# Minibinder for a BLUF domain-containing protein from Acetobacteraceae

Target sequence: MQPALRRVIYVSHTVTDPDEPIGPVLASILTAARRNNPRIGVTGALLYTARRFAQVLEGPPEAVEAIFETIQCDLRHDHVTVLEVSAPTVRAFADWSMAFVADAPVRAETLGEAGGAAELLAMLQAAIRNTEAATA

Starting minibinder: SKEERIVRKMLEAVERLGEQVGSKKLEKNLKWQLYMTGKLLKKDKKMFRKNLDKFIKMVLEIASRKSSVSERLKRFIADILRELN

Here is the predicted structure of the unmutated complex.
Amino acid sequence: MQPALRRVIYVSHTVTDPDEPIGPVLASILTAARRNNPRIGVTGALLYTARRFAQVLEGPPEAVEAIFETIQCDLRHDHVTVLEVSAPTVRAFADWSMAFVADAPVRAETLGEAGGAAELLAMLQAAIRNTEAATA
Amino acid sequence: SKEERIVRKMLEAVERLGEQVGSKKLEKNLKWQLYMTGKLLKKDKKMFRKNLDKFIKMVLEIASRKSSVSERLKRFIADILRELN
Repeated sequence: MQPALRRVIYVSHTVTDPDEPIGPVLASILTAARRNNPRIGVTGALLYTARRFAQVLEGPPEAVEAIFETIQCDLRHDHVTVLEVSAPTVRAFADWSMAFVADAPVRAETLGEAGGAAELLAMLQAAIRNTEAATA
Repeated sequence: SKEERIVRKMLEAVERLGEQVGSKKLEKNLKWQLYMTGKLLKKDKKMFRKNLDKFIKMVLEIASRKSSVSERLKRFIADILRELN
């Protein structure tokens, strides 16, 4: 019997000055996620493209709620918009405390529409598989 | 304050999702946002009084729609309002 899972997918807009590099913000997010997520059973993926974030969070419902509250409180982005809330039986990113994908060729409609969550998941999984195959 | 700014942004998310609601999936997204926003407001109803009043007005407007909002969502909103009372 698999433990109960919650998946939340959201998109948001960065609030950094266009002249400022996004790298330090990304490093801060990834370092915190990779340290904290294993401790509470959360896995996921973060996308940064075209000055927008998208994130998939998977884990125990209470852990996902706590992380999402933190995300809503993070002033480094705004326009946080939920694209999907679900209770999957299997994790999409089981091996990843927080995988990272940058500059993916994601259609604007996918990031702007509530119906784009499945396409986003598939794209993220494919991008991560290609990275793993290339780095052997 | 920082907390008031955060609550305001959560209310903006409620507004965006409420404008889009019209299917079962979109209602799940809205319910999640309503739950998370209500949870934050309950931490200090006195400090968040103005935003709590705005939240109540927003959820009542959503629940008053004749179509596009399911009975299940209306009951969920009623439960939230009862808990905030």

All structures and outcomes here were predicted computationally, and none was checked by experiment.

## Helix 2 against the target's strands and helix

The first design combined K28V, N29T and K39Y in binder helix 2. K28 had hydrogen-bonded to the backbone of target V85, N29 to that of target L83 and V85, and K39 had paired with target E65. Together, the substitutions were predicted to destabilize the complex. No reliable pose emerged, possibly because several polar anchors changed at once.

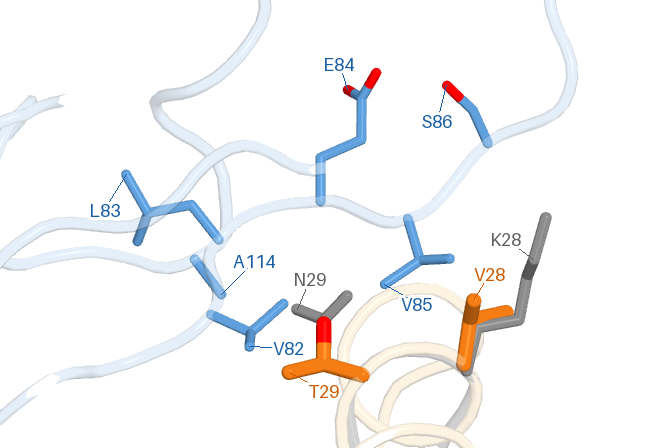
N29T and K28V overlaid on the parent's pose near target V82–S86, with old side chains gray, new ones orange and target residues blue. The close-ups each come from a single predicted structure, whose polar contacts are dashed; only those that persist from model to model count as bonds in the text.

Q33M replaced a glutamine that only grazed target F68, Q72 and V82. The predicted binding call was a loss. The binder could not be placed with confidence, perhaps because methionine lacks glutamine's hydrogen-bonding amide.

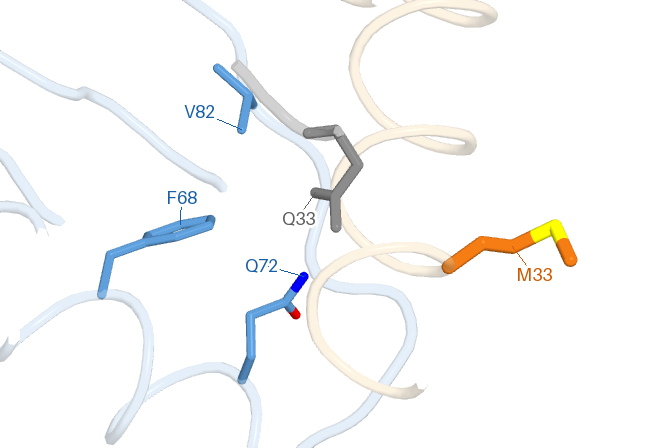
Q33M overlaid on the parent's pose beside target F68, Q72 and V82.

Y35R replaced a tyrosine that lay against target E65 and hydrogen-bonded to it. Once it was introduced, the modelled binder became tighter, and this design became the parent sequence. R35 formed a salt bridge with E65, so charge pairing probably helped. Binder Q33 also gained hydrogen bonds to the backbone of target V80 and V82.

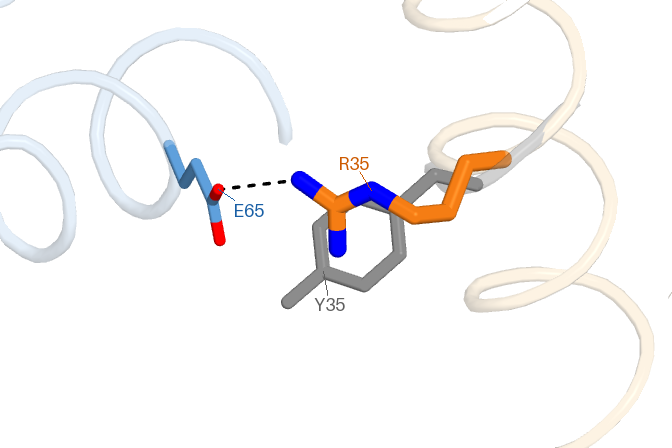
Y35R beside target E65.

Q33T altered the glutamine that now made those two bonds and packed against target V82. Predicted affinity decreased relative to the parent sequence. T33 only brushed V82 and made neither bond, suggesting that the position needed both length and polarity.

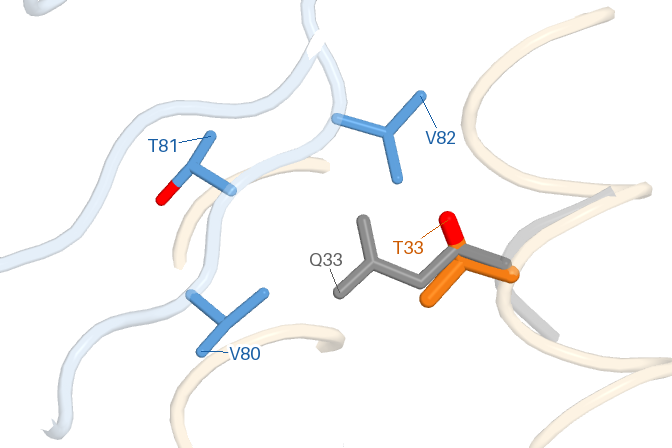
Q33T beside target V80, T81 and V82.

## Helices 2 and 3 and their surroundings

G38R in helix 2 came with L52M and L60K in helix 3, all at positions without persistent target contacts. Introducing them increased predicted affinity, and all three were carried forward. The new side chains also stayed clear of the target, but the pose shifted: binder M36 and L40 engaged target Q72, while helix 1 lost contacts with target L75, D78 and H79. The benefit was probably indirect and could not be assigned to one substitution.

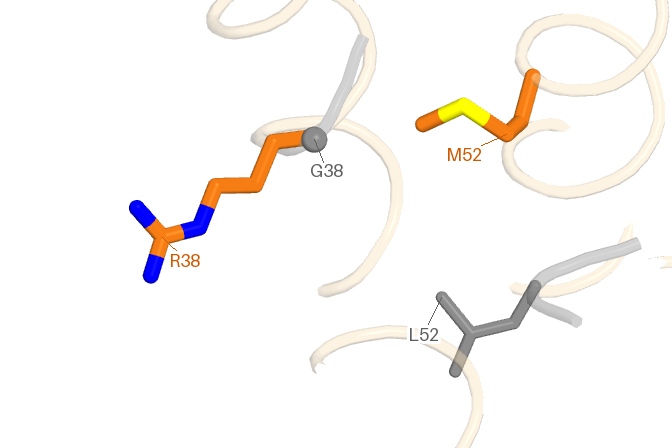
G38R and L52M, with no target residue close enough to draw.

The next design carried N29D, R35Y and L40R. N29 had bonded to the backbone of target L83 and V85, R35 had paired with target E65, and L40 had rested on target Q72 and C73. The combination destabilized the modelled complex. D29 kept only the V85 bond, Y35 scarcely reached E65, and R40 paired with target E69 as binder K39 lost that partner. Giving up the R35 salt bridge plausibly contributed, given the earlier Y35R result.

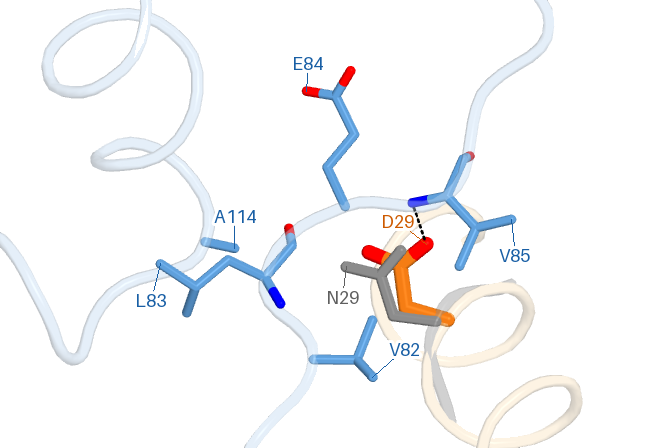
N29D beside target V82–V85 and A114.

N29Y changed the same asparagine, which also sat against target V82 and E84. The predicted binding call was a large loss. No dependable pose was found, and the aromatic ring was probably too bulky so near the target's backbone.

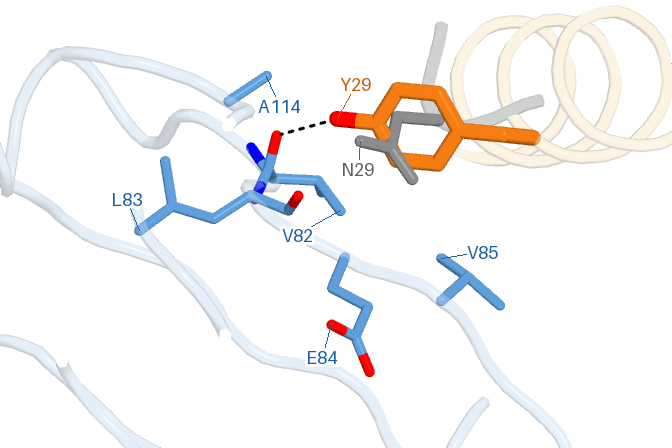
N29Y beside target V82–V85 and A114.

K54H, in helix 3, replaced a lysine in marginal contact with target D78. With it, the binder was predicted to bind much more tightly, and this became the parent sequence. H54 packed against target H79 and hydrogen-bonded to target T81 and the V80 backbone, while binder T37 and N51 gained bonds to target Q72. The compact ring, able to both donate and accept hydrogen bonds, likely anchored helix 3 where the flexible lysine had not.

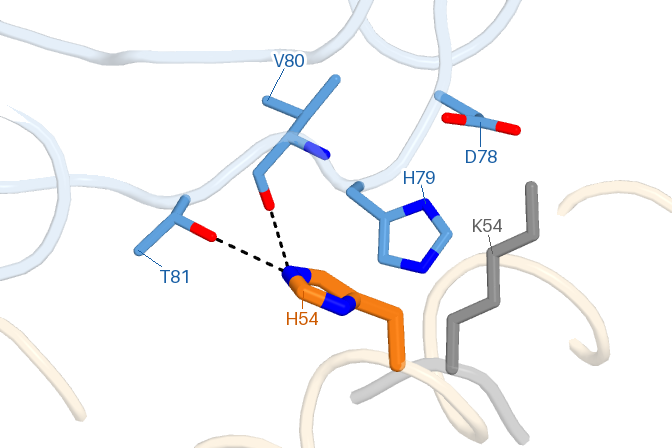
K54H beside target D78, H79, V80 and T81.

## The hydrophobic patch, helix 1 and the acidic pair

W32F, L40M and M47W were tested together. W32 had nestled among target V8, E65, F68, V82 and V85, L40 against target Q72, and M47 against target C73 and L75. Predicted affinity fell far below that of the parent sequence. Each replacement kept the same partners, so the contacts did not explain the drop. Poorer shape matching was possible, but no substitution was isolated.

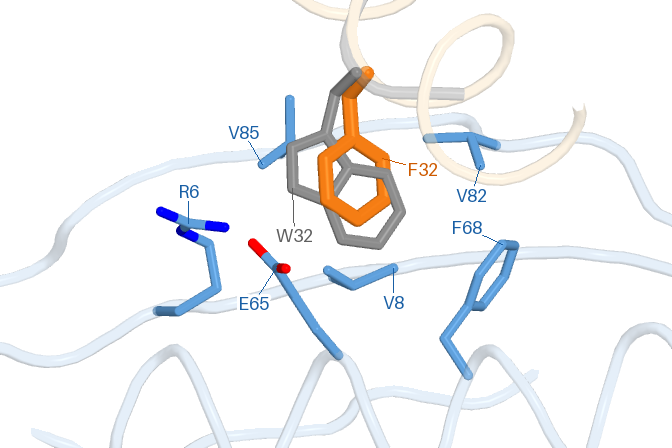
W32F among target R6, V8, E65, F68, V82 and V85.

L11E changed a helix 1 leucine with no lasting target contact. Introducing it left predicted affinity about the same, and it was not kept. E11 also stayed off the target, which probably explained the tolerance, although binder K43 regained a salt bridge with target E69.

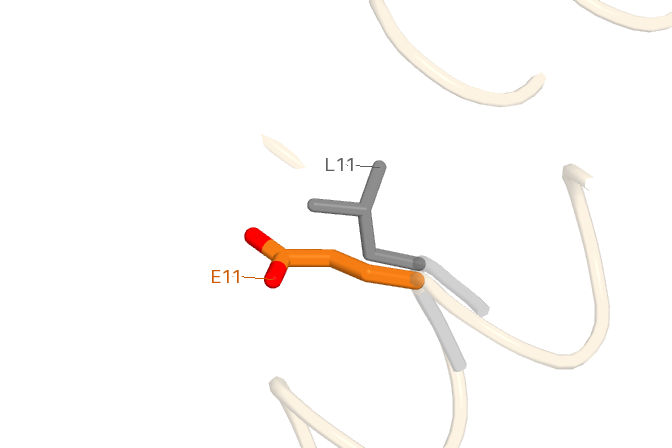
L11E, with no target residue close enough to draw.

Another design combined K39R, M47A and F55H. K39 had paired with target E65 and E69, M47 had touched target C73 and L75, and F55 had made no consistent contact. The set was predicted to stabilize the complex and entered the parent sequence. R39 kept both salt bridges, A47 touched only C73, and binder K43 and N51 gained packing against target C73 and Q72, respectively. A smaller residue 47 may have let the helices settle closer, though its share of the gain was unknown.

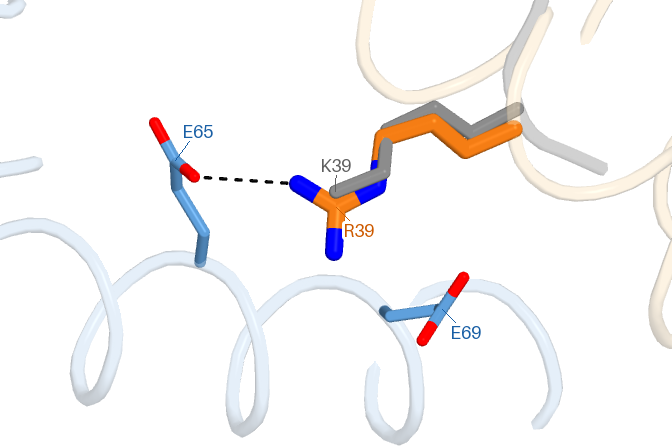
K39R beside target E65 and E69.

## Around target Q72 and the neighboring strand

N51D replaced an asparagine that packed against target Q72 and bonded to its backbone. The computed binding call was a large loss. D51 still hydrogen-bonded to Q72, but no longer to its backbone, and binder R39 lost its salt bridge with target E69. Aspartate lacks the amide's donor group and would likely sit poorly beside a backbone carbonyl.

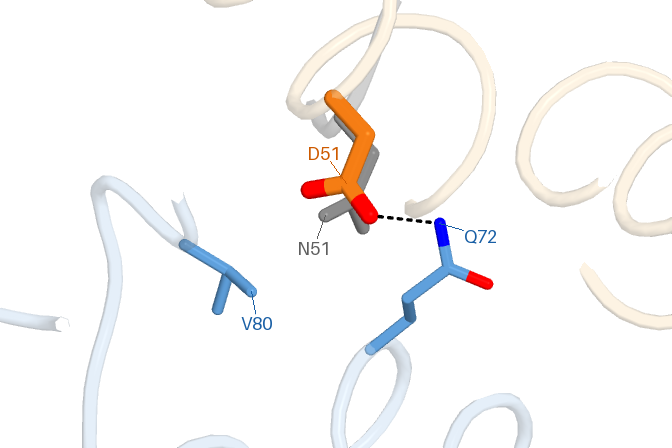
N51D beside target Q72 and V80.

L40A shortened the leucine resting on target Q72. The binder became weaker in the prediction. A40 hardly reached Q72, and binder K43 and N51 lost their packing against target C73 and Q72, so leucine's bulk appeared to support the whole patch.

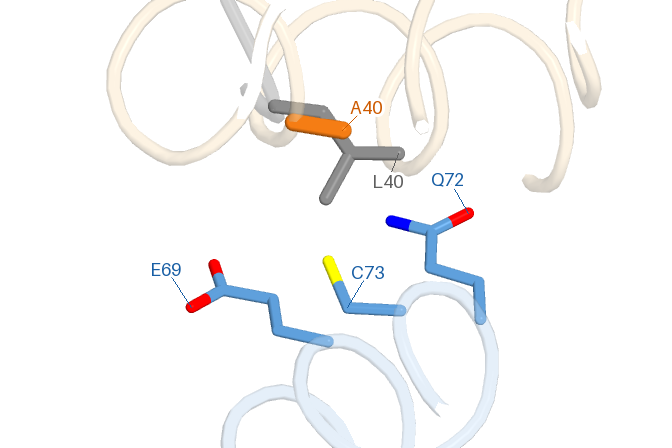
L40A beside target E69, Q72 and C73.

N29D was then tested alone, at the asparagine bonded to the backbone of target L83 and V85. Predicted affinity roughly matched the parent sequence, which was retained. D29 kept the V85 bond and the packing against target E84. The L83 bond thus seemed dispensable, hinting that the earlier loss with N29D, R35Y and L40R came from the other two substitutions.

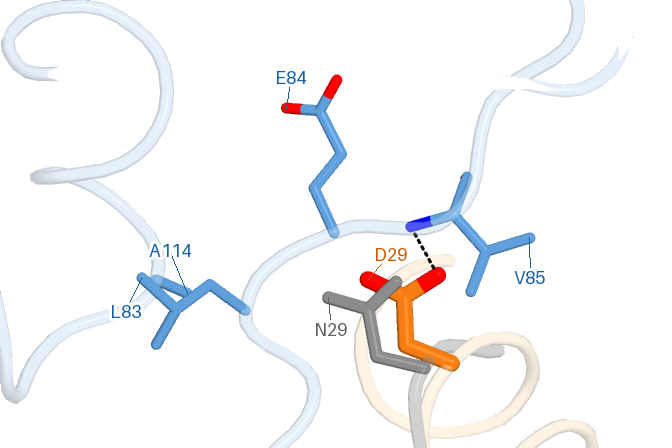
N29D beside target L83, E84, V85 and A114.

N29V came with M36L and H54Y. N29 had made its two backbone bonds, M36 had lain across target E65, F68 and E69, and H54 had engaged target H79, V80 and T81. Introducing the three left predicted affinity essentially unchanged, and none was kept. V29 packed against target V82, L83 and E84, while L36 retained E65 and F68. Y54 covered H79 through T81 but bonded only to T81. Packing may have made up for lost hydrogen bonds, though opposing effects could also have cancelled.

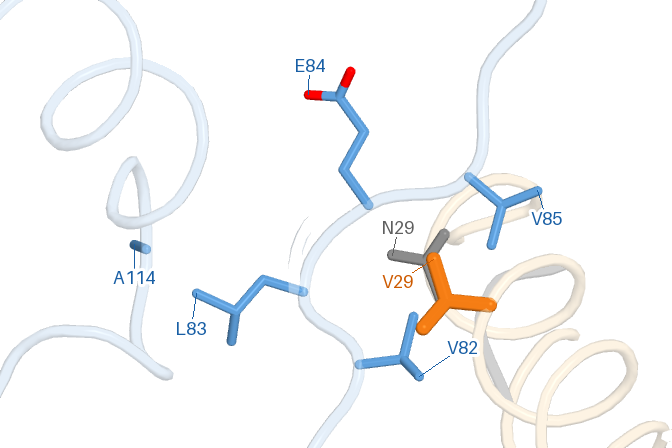
N29V beside target V82–V85 and A114.

## Along the target's E65–C73 helix

L40M, K43F and K50E formed the next design. L40 had contacted target Q72, K43 had paired with target E69 and touched target C73, and K50 had skimmed target L75, H77 and D78. The substitutions strongly destabilized the predicted complex. M40 still met Q72, but F43 lost the salt bridge and E50 had no stable contact. Removing two positive charges facing an acidic surface was a plausible cause, although L40M, shared with another much weaker prediction, could not be excluded.

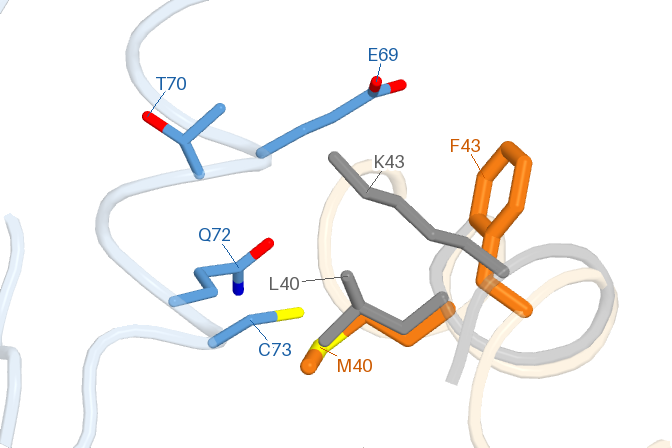
L40M and K43F beside target E69, T70, Q72 and C73.

M36R replaced the methionine lying across target E65, F68 and E69. The predicted binding call was a large loss. The binder adopted a different pose, with R36 against target T81 and bonded to the backbone of target G112. Despite the nearby glutamates, the original site over F68 apparently needed a nonpolar side chain.

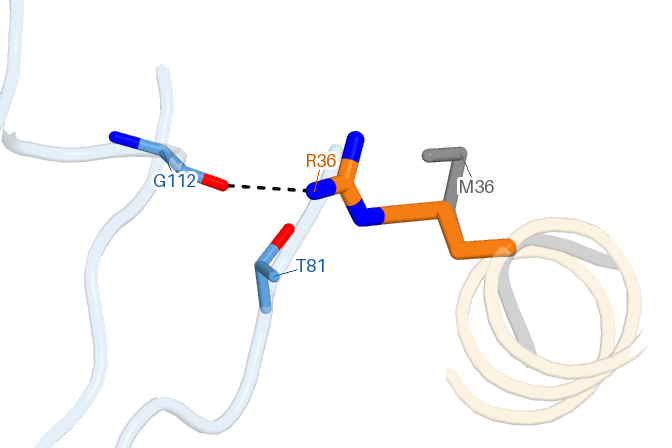
M36R near target T81 and G112, with the old binder overlaid on the new pose.

## What the predictions favor

The best design carried Y35R, G38R, M47A, L52M, K54H, F55H and L60K, along with K39R. It had a confidently modelled interface and was predicted to bind far better than the starting minibinder.

Final sequence: SKEERIVRKMLEAVERLGEQVGSKKLEKNLKWQLRMTRRLLKKDKKAFRKNMDHHIKMVKEIASRKSSVSERLKRFIADILRELN

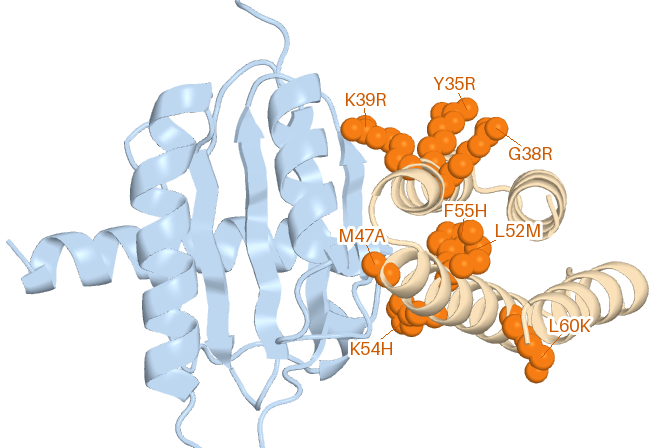
The whole final complex, with the target pale blue, the binder pale orange and side chains that differ from the start as orange spheres.

The predictions favored a nonpolar center, with binder W32 against target V8, F68, V82 and V85, M36 over target F68, and L40 on target Q72. Positive side chains suited target E65 and E69: binder R39 and K43 supplied the final salt bridges, and R35 had helped when introduced.

Around that center, the target favored hydrogen bonds to its backbone, from binder Q33 to V80 and V82, N51 to Q72, and H54 to V80. Histidine at binder position 54 gave the largest predicted gain and also engaged target H79 and T81. Binder position 29 was more forgiving, accepting asparagine, aspartate or, alongside other substitutions, valine.

On the binder, the predictions argued against a bulky ring at 29, methionine or threonine at 33, arginine at 36, alanine at 40 and aspartate at 51. W32F, L40M and K43F were doubtful, but were only tested in combinations.